The target is a subtilisin inhibitor-like protein from Kineococcus, or possibly one domain of it.

Target sequence: MSSSASPSGPVSASATGSSVTVTVDDGNGGRQTWELSCSADGVVAGDHPDAQNACAAIAAAKKPWAPVPKDAACTMIYGGPQTATVKGTWDGVDVDAAFNREDGCEIARWDRIAPLLQPGTPAGRGGSGGGT

Starting nanobody (both chains are numbered sequentially): QVQLQESGGGLVQAGGSLRLSCAKSGRTDSVIIMGWFRQAPGKEREFVAAILLSRGRTNYADSVKGRFTILRDKGMNTAYLQMNSLEPEDTAVYYCAAEDVDEYPGNGFTFWGQGTQVTVSS

Folding the sequences together gives this model.
Amino acid sequence: MSSSASPSGPVSASATGSSVTVTVDDGNGGRQTWELSCSADGVVAGDHPDAQNACAAIAAAKKPWAPVPKDAACTMIYGGPQTATVKGTWDGVDVDAAFNREDGCEIARWDRIAPLLQPGTPAGRGGSGGGT
Amino acid sequence: QVQLQESGGGLVQAGGSLRLSCAKSGRTDSVIIMGWFRQAPGKEREFVAAILLSRGRTNYADSVKGRFTILRDKGMNTAYLQMNSLEPEDTAVYYCAAEDVDEYPGNGFTFWGQGTQVTVSS
């Protein structure tokens, strides 16, 4: 499927289109911003370095954008100084989410979509090197 | 699911040392944090120590800092709690716990072992 042709009208792709801007701050003055688009049929676009895995990780995650509940019982363990923001639209829903690694809850939330926030890092990577 | 099995509990004299082990099995690649909690009779369960498996970052309750060390093996299937300079107040059932990246946004430790008794005599 190709999206190169000019559309004939203002047809929204909101239900099947997903496009986000990801900004990651490494906590040491480094900052990177990427654009990522994911179609329902698996086509990716934008300049994200790990786009295919990023799209797959977001699609597999339950409520990837939801903040940590206010009353969550979070392990007080520090996962690093990185922060990130994701803004745009995913599957027709507005996205404006912030991420960090300041406690166990935030680490889990980050790691669920790690390919998006840390290109080259598999989603859910916390245990041994073998998942299968 | 993730299953956790503690071992290494027992009776030890004050000032002594003990090492607890917790092996995880089952669906283990989604576990990101392992930890230890303890519960003394008549008290609420309290946090003891946790380790981030990917990086080895640790956190400890103030009451055990400098005396207890949480460790993981290279395969990341076993966490250990090295307990030194034990005091009678460390007497409790010690529970291994694991935090899984799946399912719930930020629900903390969702898998628990059966517990192992540690008794420190004066």
């Amino acid at each position: 499927m190709s999206s190169s042709a000019s559309p004939s009208g203002p047809v929204s792709a909101s239900a099947t289109g997903s496009s986000v801007t990801v900004t990651v701050d490494d906590g040491n003055g480094g900052r990177q911003t990427w654009e990522l688009s994911c179609s329902a049929d698996g086509v990716v676009a934008g300049d994200h370095p790990d786009a295919q895995n990023a799209c797959a990780a977001i699609a597999a995650a339950k409520k990837p954008w939801a903040p940590v509940p206010k009353d969550a019982a979070c392990t007080m363990i520090y996962g690093g100084p990185q922060t990130a923001t994701v803004k745009g639209t995913w599957d027709g829903v507005d996205v404006d989410a912030a991420f960090n690694r300041e406690d166990g809850c935030e680490i889990a939330r980050w790691d669920r979509i790690a390919p998006l926030l840390q290109p080259g890092t598999p989603a859910g990577r916390g245990g041994s090197g073998g998942g299968t | 699911q993730v299953q956790l099995q503690e071992s290494g509990g027992g009776l030890v004299q004050a000032g002594g040392s003990l090492r607890l082990s917790c092996a995880k099995s089952g669906r283990t690649d989604s576990v990101i944090i392992m930890g230890w909690f303890r519960q003394a009779p008549g008290k609420e369960r309290e946090f003891v120590a946790a380790i981030l498996l990917s990086r080895g970052r640790t956190n400890y309750a103030d009451s055990v800092k400098g005396r207890f060390t949480i460790l993981r093996d290279k395969g990341m299937n076993t966490a250990y709690l090295q307990m030194n300079s034990l005091e009678p107040e460390d007497t409790a059932v010690y529970y291994c716990a694991a935090e899984d990246v799946d399912e719930y946004p930020g629900n903390g430790f969702t898998f628990w072992g059966q517990g192992t008794q540690v008794t420190v005599s004066s």

All structures and effects described here come from computation, not from laboratory measurement.

What does E99→D/V101→N/G106→S do to the starting nanobody's CDR3? The modelled interaction gets much weaker. Originally, E99 hydrogen-bonds to target T75, V101 packs against target A108, D111, R112 and G124, and G106 grazes the surface. The shorter aspartate may not reach T75, and asparagine loses valine's nonpolar surface, but the mutant has no reliable pose and no single mutation can be blamed.

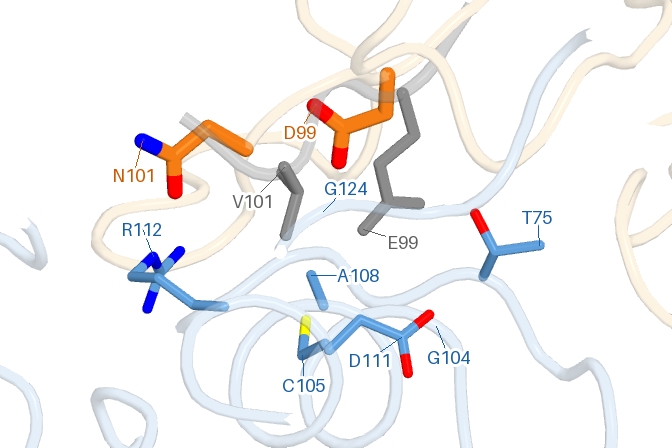
V101→N and E99→D on the earlier pose near target T75, D111 and R112, with old side chains gray, new ones orange and target residues blue. Each close-up shows one of several predicted models, with close polar atoms joined by dashes; the discussion ignores those that don't recur across predictions.

How does D29→Y/A50→L/R57→L fare? It is predicted to weaken binding. In CDR2, R57 rests on target Y78 and A50 skims target T75 and I77, while D29 in CDR1 brushes target G124 and G127. The changes remove two charges and enlarge two side chains, but without a trustworthy pose the cause stays open.

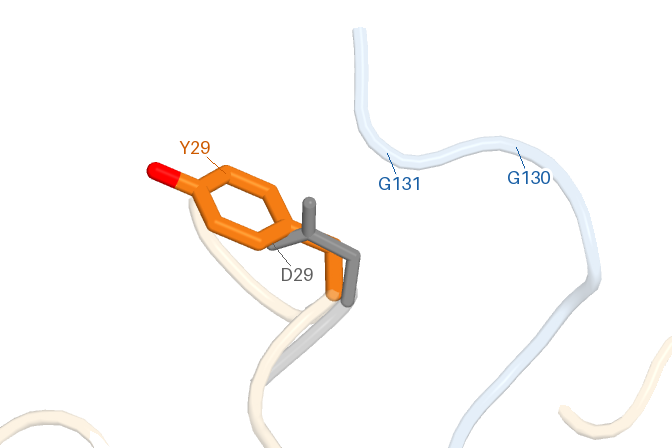
D29→Y on the earlier pose, beside target G130 and G131.

What about V31→Y/L52→Y/G106→V? This mutant is predicted to be severely damaging. L52 in CDR2 fits against target I77 and I107, a good hydrophobic match, whereas V31 and G106 contribute little contact. Tyrosine may be too bulky for those isoleucines, though all three residues grow and the model cannot place the mutant confidently.

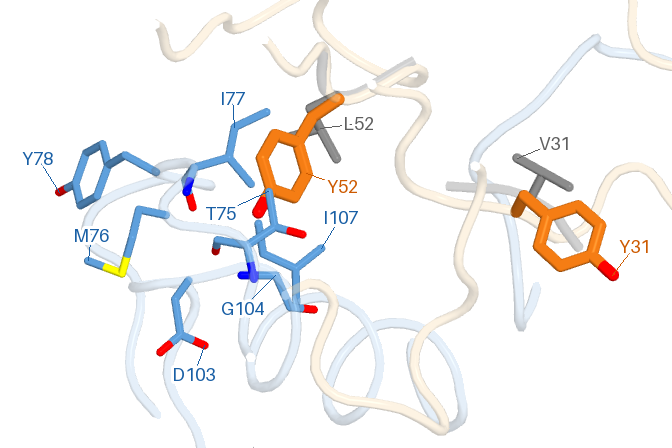
L52→Y and V31→Y on the earlier pose, with target I77, Y78 and I107.

What happens with G108→A in CDR3? The modelled interaction gets weaker, and the pose becomes uncertain. The glycine only brushes target A73, so the added methyl group may crowd the target or restrict a backbone shape that glycine allows.

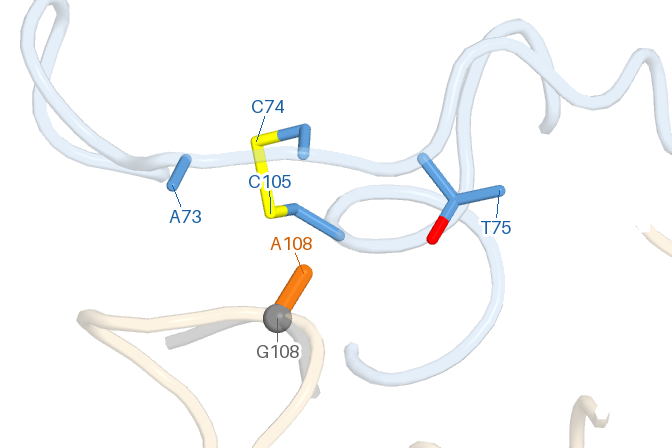
G108→A near target A73, C74 and T75.

What follows from S30→L/R55→G/R57→G? The combination is predicted to strengthen binding. Position 30 loses a faint contact with target G124, position 55 has no lasting contact before or after, and G57 merely skims target I77 and Y78 where arginine packed on Y78. These contacts do not explain the gain, though shedding two positive charges or loosening CDR2 might. This mutant becomes the current lead, with all three mutations carried forward.

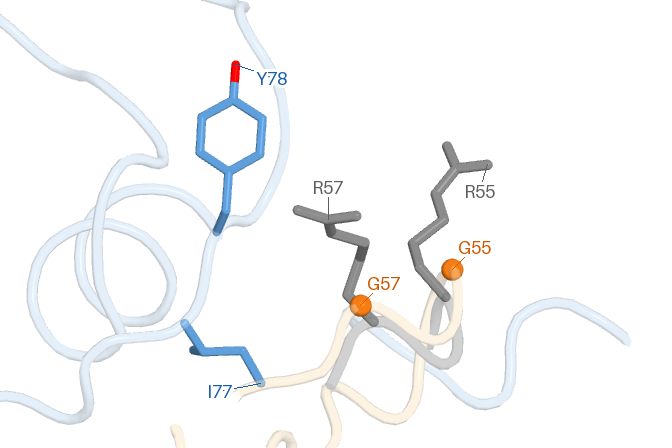
R57→G and R55→G with target I77 and Y78.

How does the current lead respond to L53→Y in CDR2? Binding is predicted to weaken. The leucine has no steady partner, whereas the tyrosine packs against target R125, and binder T28 gains a backbone hydrogen bond to that arginine. Aromatic rings often pair well with arginine, so the new contacts leave the loss unexplained.

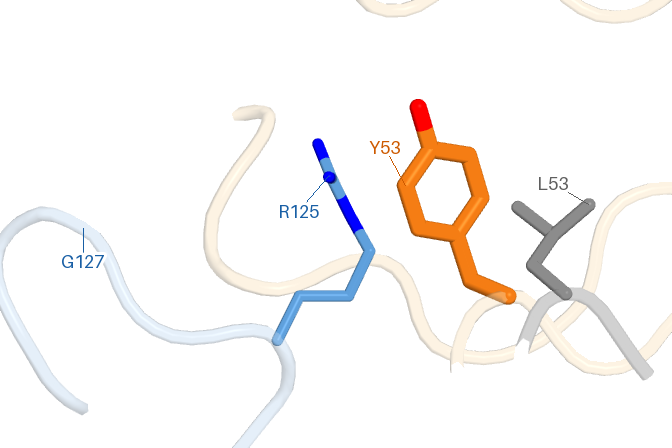
L53→Y beside target R125 and G127.

What is the effect of I33→L in CDR1? The modelled interaction gets far weaker, with no dependable pose. I33 packs against target T75 and I77. Leucine is equally large and similarly hydrophobic but branches farther from the backbone, which suggests that shape matters here.

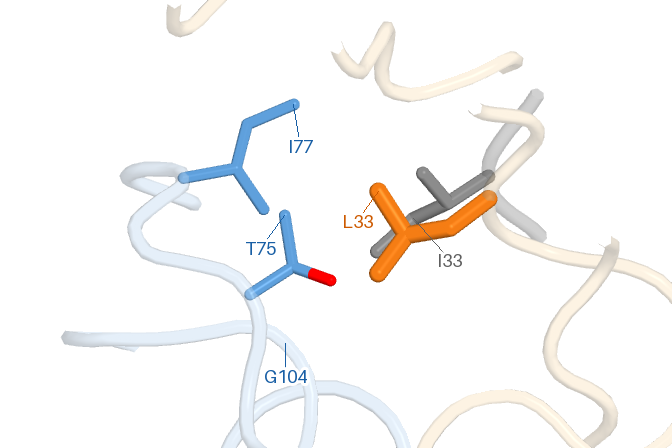
I33→L with target T75, I77 and G104.

And I32→F/L53→D/E103→L, with a mutation in each CDR? It is predicted to be highly damaging. In the current lead, I32 lies against target A108, L53 has no regular partner, and E103 makes a backbone hydrogen bond with target R112. Phenylalanine could crowd the helix bearing A108, and leucine removes a negative charge near R112, but no reliable pose emerges to test either idea.

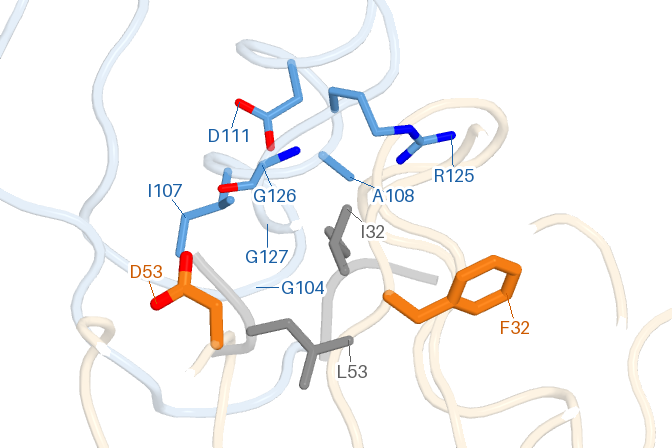
I32→F and L53→D on the earlier pose, with target I107, A108 and R125.

What does V101→W do in CDR3? It is predicted to weaken binding greatly. Valine packs on target D111 and G124. Tryptophan keeps the backbone hydrogen bond to target R112 and packs on R112, G124 and R125, but leaves D111. The large ring probably sits poorly between the target's helix and its glycine-rich tail.

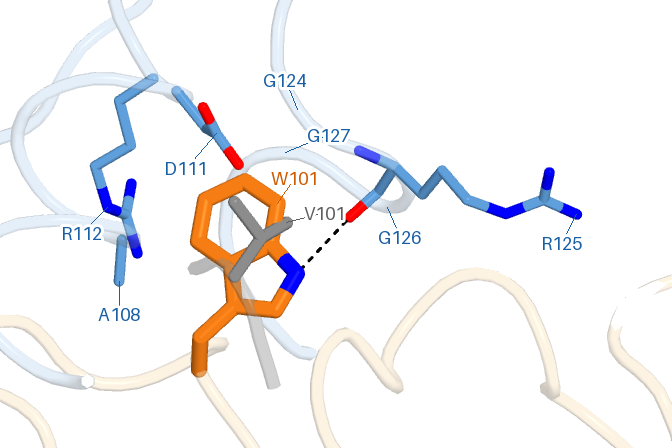
V101→W among target D111, R112, G124 and R125.

How does S54→I/Y104→H/G108→L turn out? The modelled interaction gets much weaker, and the mutant cannot be placed with confidence. In the current lead, S54 grazes target R101 and G126, Y104 packs on target K63, and G108 shares a backbone-to-backbone hydrogen bond with target A73. Such a close approach may leave no room for leucine, consistent with G108→A, although the other mutations could contribute.

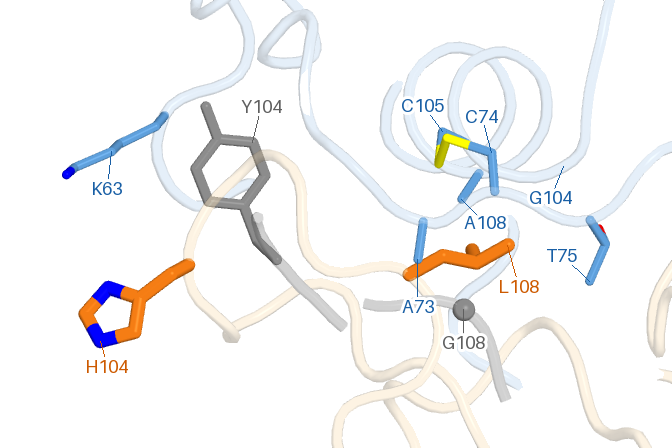
G108→L and Y104→H with target K63, A73 and T75.

What comes of N107→D in CDR3? It is predicted to be advantageous. The asparagine brushes target A73, and the aspartate has no steady contact. Elsewhere, binder L30 now packs on target A123 and binder I32 on target D111 and G124, while binder V101 leaves G124. The benefit may therefore be indirect, through better seating of CDR1. N107→D joins the current lead.

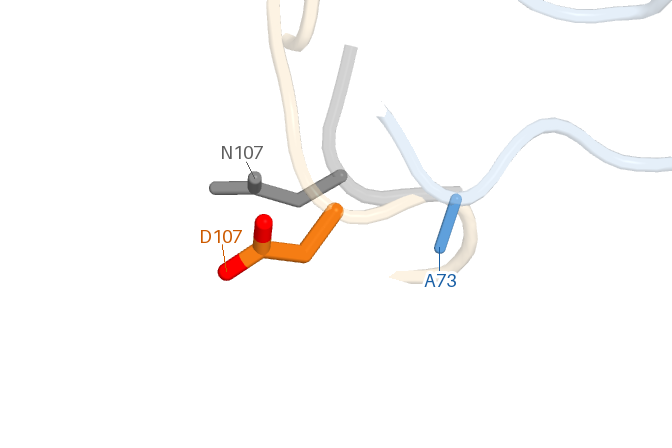
N107→D near target A73.

What about D29→F/E99→Q/V101→A? A large loss of binding is predicted, with no credible pose. In the current lead, D29 makes a backbone hydrogen bond with target R125, E99 bonds to target T75, and V101 packs on target D111 and R112. The mutant removes two negative charges and trims a packing side chain, and these effects cannot be separated here.

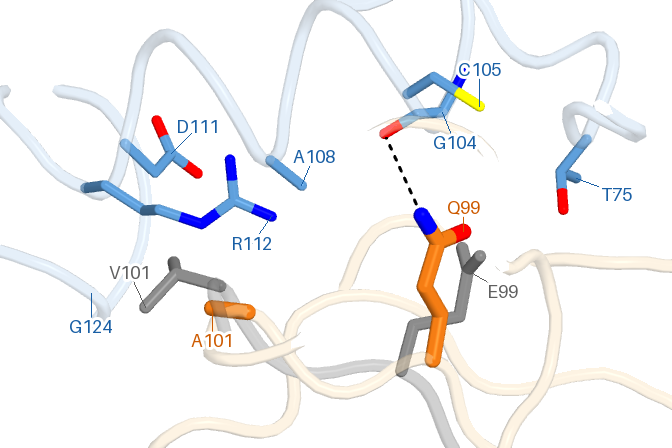
V101→A and E99→Q with target T75, D111 and R112.

How does I32→P/I33→N/D100→N affect the complex? The modelled interaction gets far weaker. I32 packs on target I107, A108, D111 and G124, I33 on target I77, and D100 grazes target A108. Afterward, of the three, only N33 faintly touches the target, at G127. The nanobody shifts: its L30 and L52 lose their packing, while framework F37 and F47 meet target A73, T75 and M76. Losing both isoleucines plausibly removes a hydrophobic anchor.

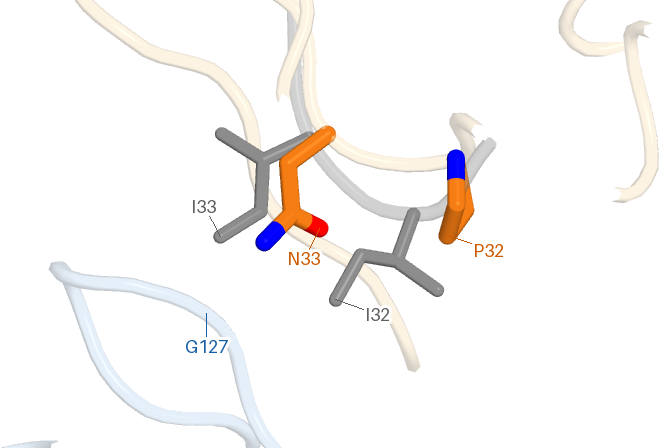
I32→P and I33→N near target G127, with the old binder laid onto the new pose.

What does D102→N change in CDR3? It is predicted to be damaging. The aspartate has no steady contact, and the asparagine just reaches target R112. Binder V101 gains packing on target A108 and G124, but the CDR1 contacts that arrived with N107→D disappear. The negative charge may help position the loops near R112.

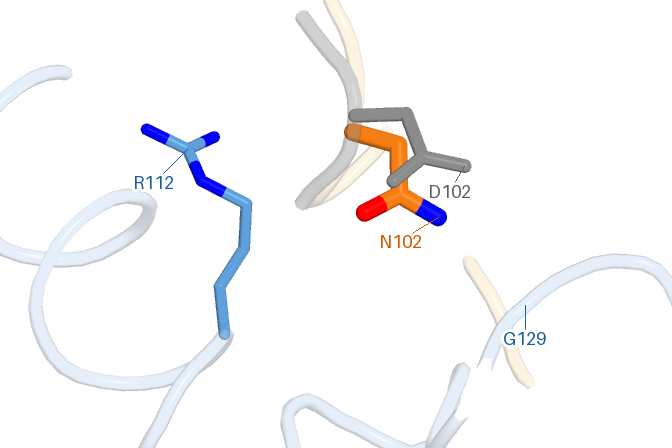
D102→N with target R112 and G129.

What happens with D29→F alone? Predicted binding falls sharply, and the pose is unreliable. The hydrogen bond between binder D29 and target R125 involves the backbone, but aspartate may also attract the arginine or shape CDR1. This mutation alone could account for the result with D29→F/E99→Q/V101→A.

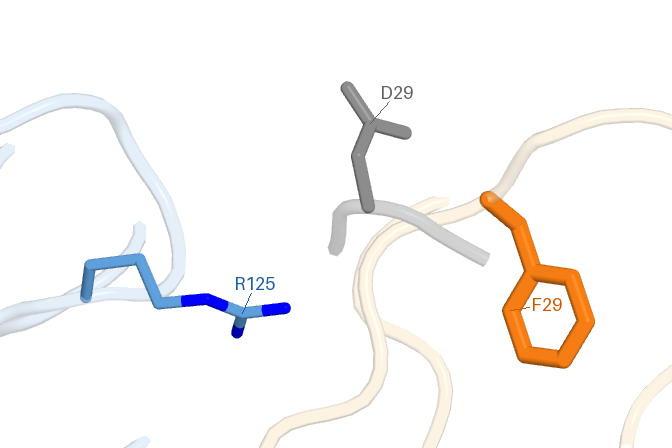
D29→F on the earlier pose, beside target R125.

And V31→S/D102→H/G106→D? The modelled interaction gets much weaker. In the current lead, V31 has a backbone hydrogen bond with target R125, D102 lacks a steady partner, and G106 skims target A72 and A73. Losing the charge at binder position 102 may hurt again, but with three changes and no convincing pose, that remains a guess.

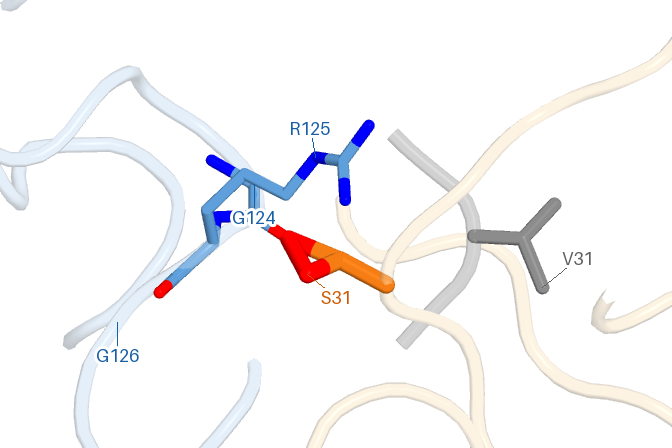
V31→S near target G124, R125 and G126.

What does V101→A do by itself? It is predicted to be tolerated, leaving binding about the same. Alanine loses the backbone hydrogen bond to target R112 but still packs on target D111 and R112 and adds A108, while binder P105 gains contact with target C105. The site seems to accept a smaller side chain far more readily than tryptophan. The current lead keeps valine.

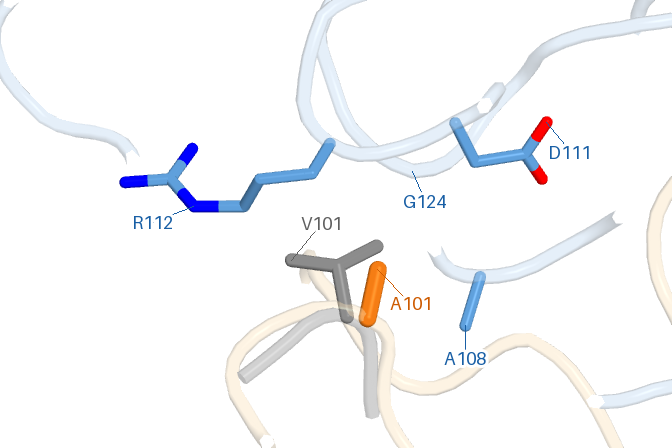
V101→A with target A108, D111 and R112.

The best design overall carries S30→L/R55→G/R57→G/N107→D. It is predicted to bind far better than the starting nanobody, although its modelled interface is only moderately certain.

Final nanobody: QVQLQESGGGLVQAGGSLRLSCAKSGRTDLVIIMGWFRQAPGKEREFVAAILLSGGGTNYADSVKGRFTILRDKGMNTAYLQMNSLEPEDTAVYYCAAEDVDEYPGDGFTFWGQGTQVTVSS

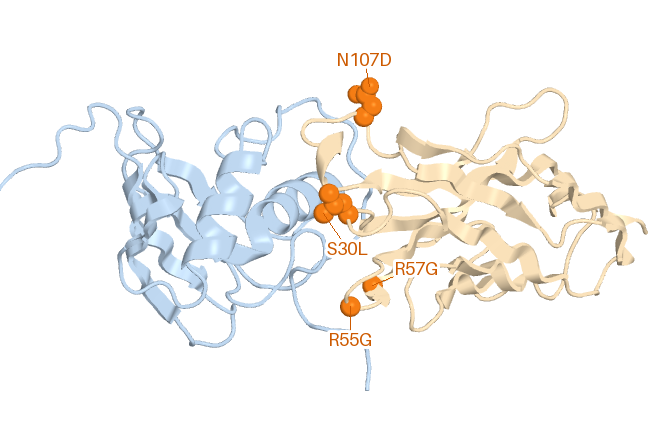
The final complex, with the target pale blue, the binder pale orange and side chains that differ from the start as orange spheres.

What does this target want from a binder? The predictions favor aliphatic side chains against its I77 and the helix around I107 and A108, supplied by binder I32, I33 and L52. Position 33 prefers isoleucine even to leucine, and position 101 suits valine or alanine beside target D111 and R112. Along the target's T75–M76 loop, the model has hydrogen bonds from binder E99 and N59 and packing from F109, though none is tested alone. At the target's tail, binder L30 packs on A123, and binder D29 and V31 make backbone hydrogen bonds with R125.

The predictions also favor aspartate at binder positions 29, 102 and 107, glycine at 108, and the combination of L30, G55 and G57. They argue against aromatic rings at 29, 53 and 101, and against assuming that a residue with little contact is free to change.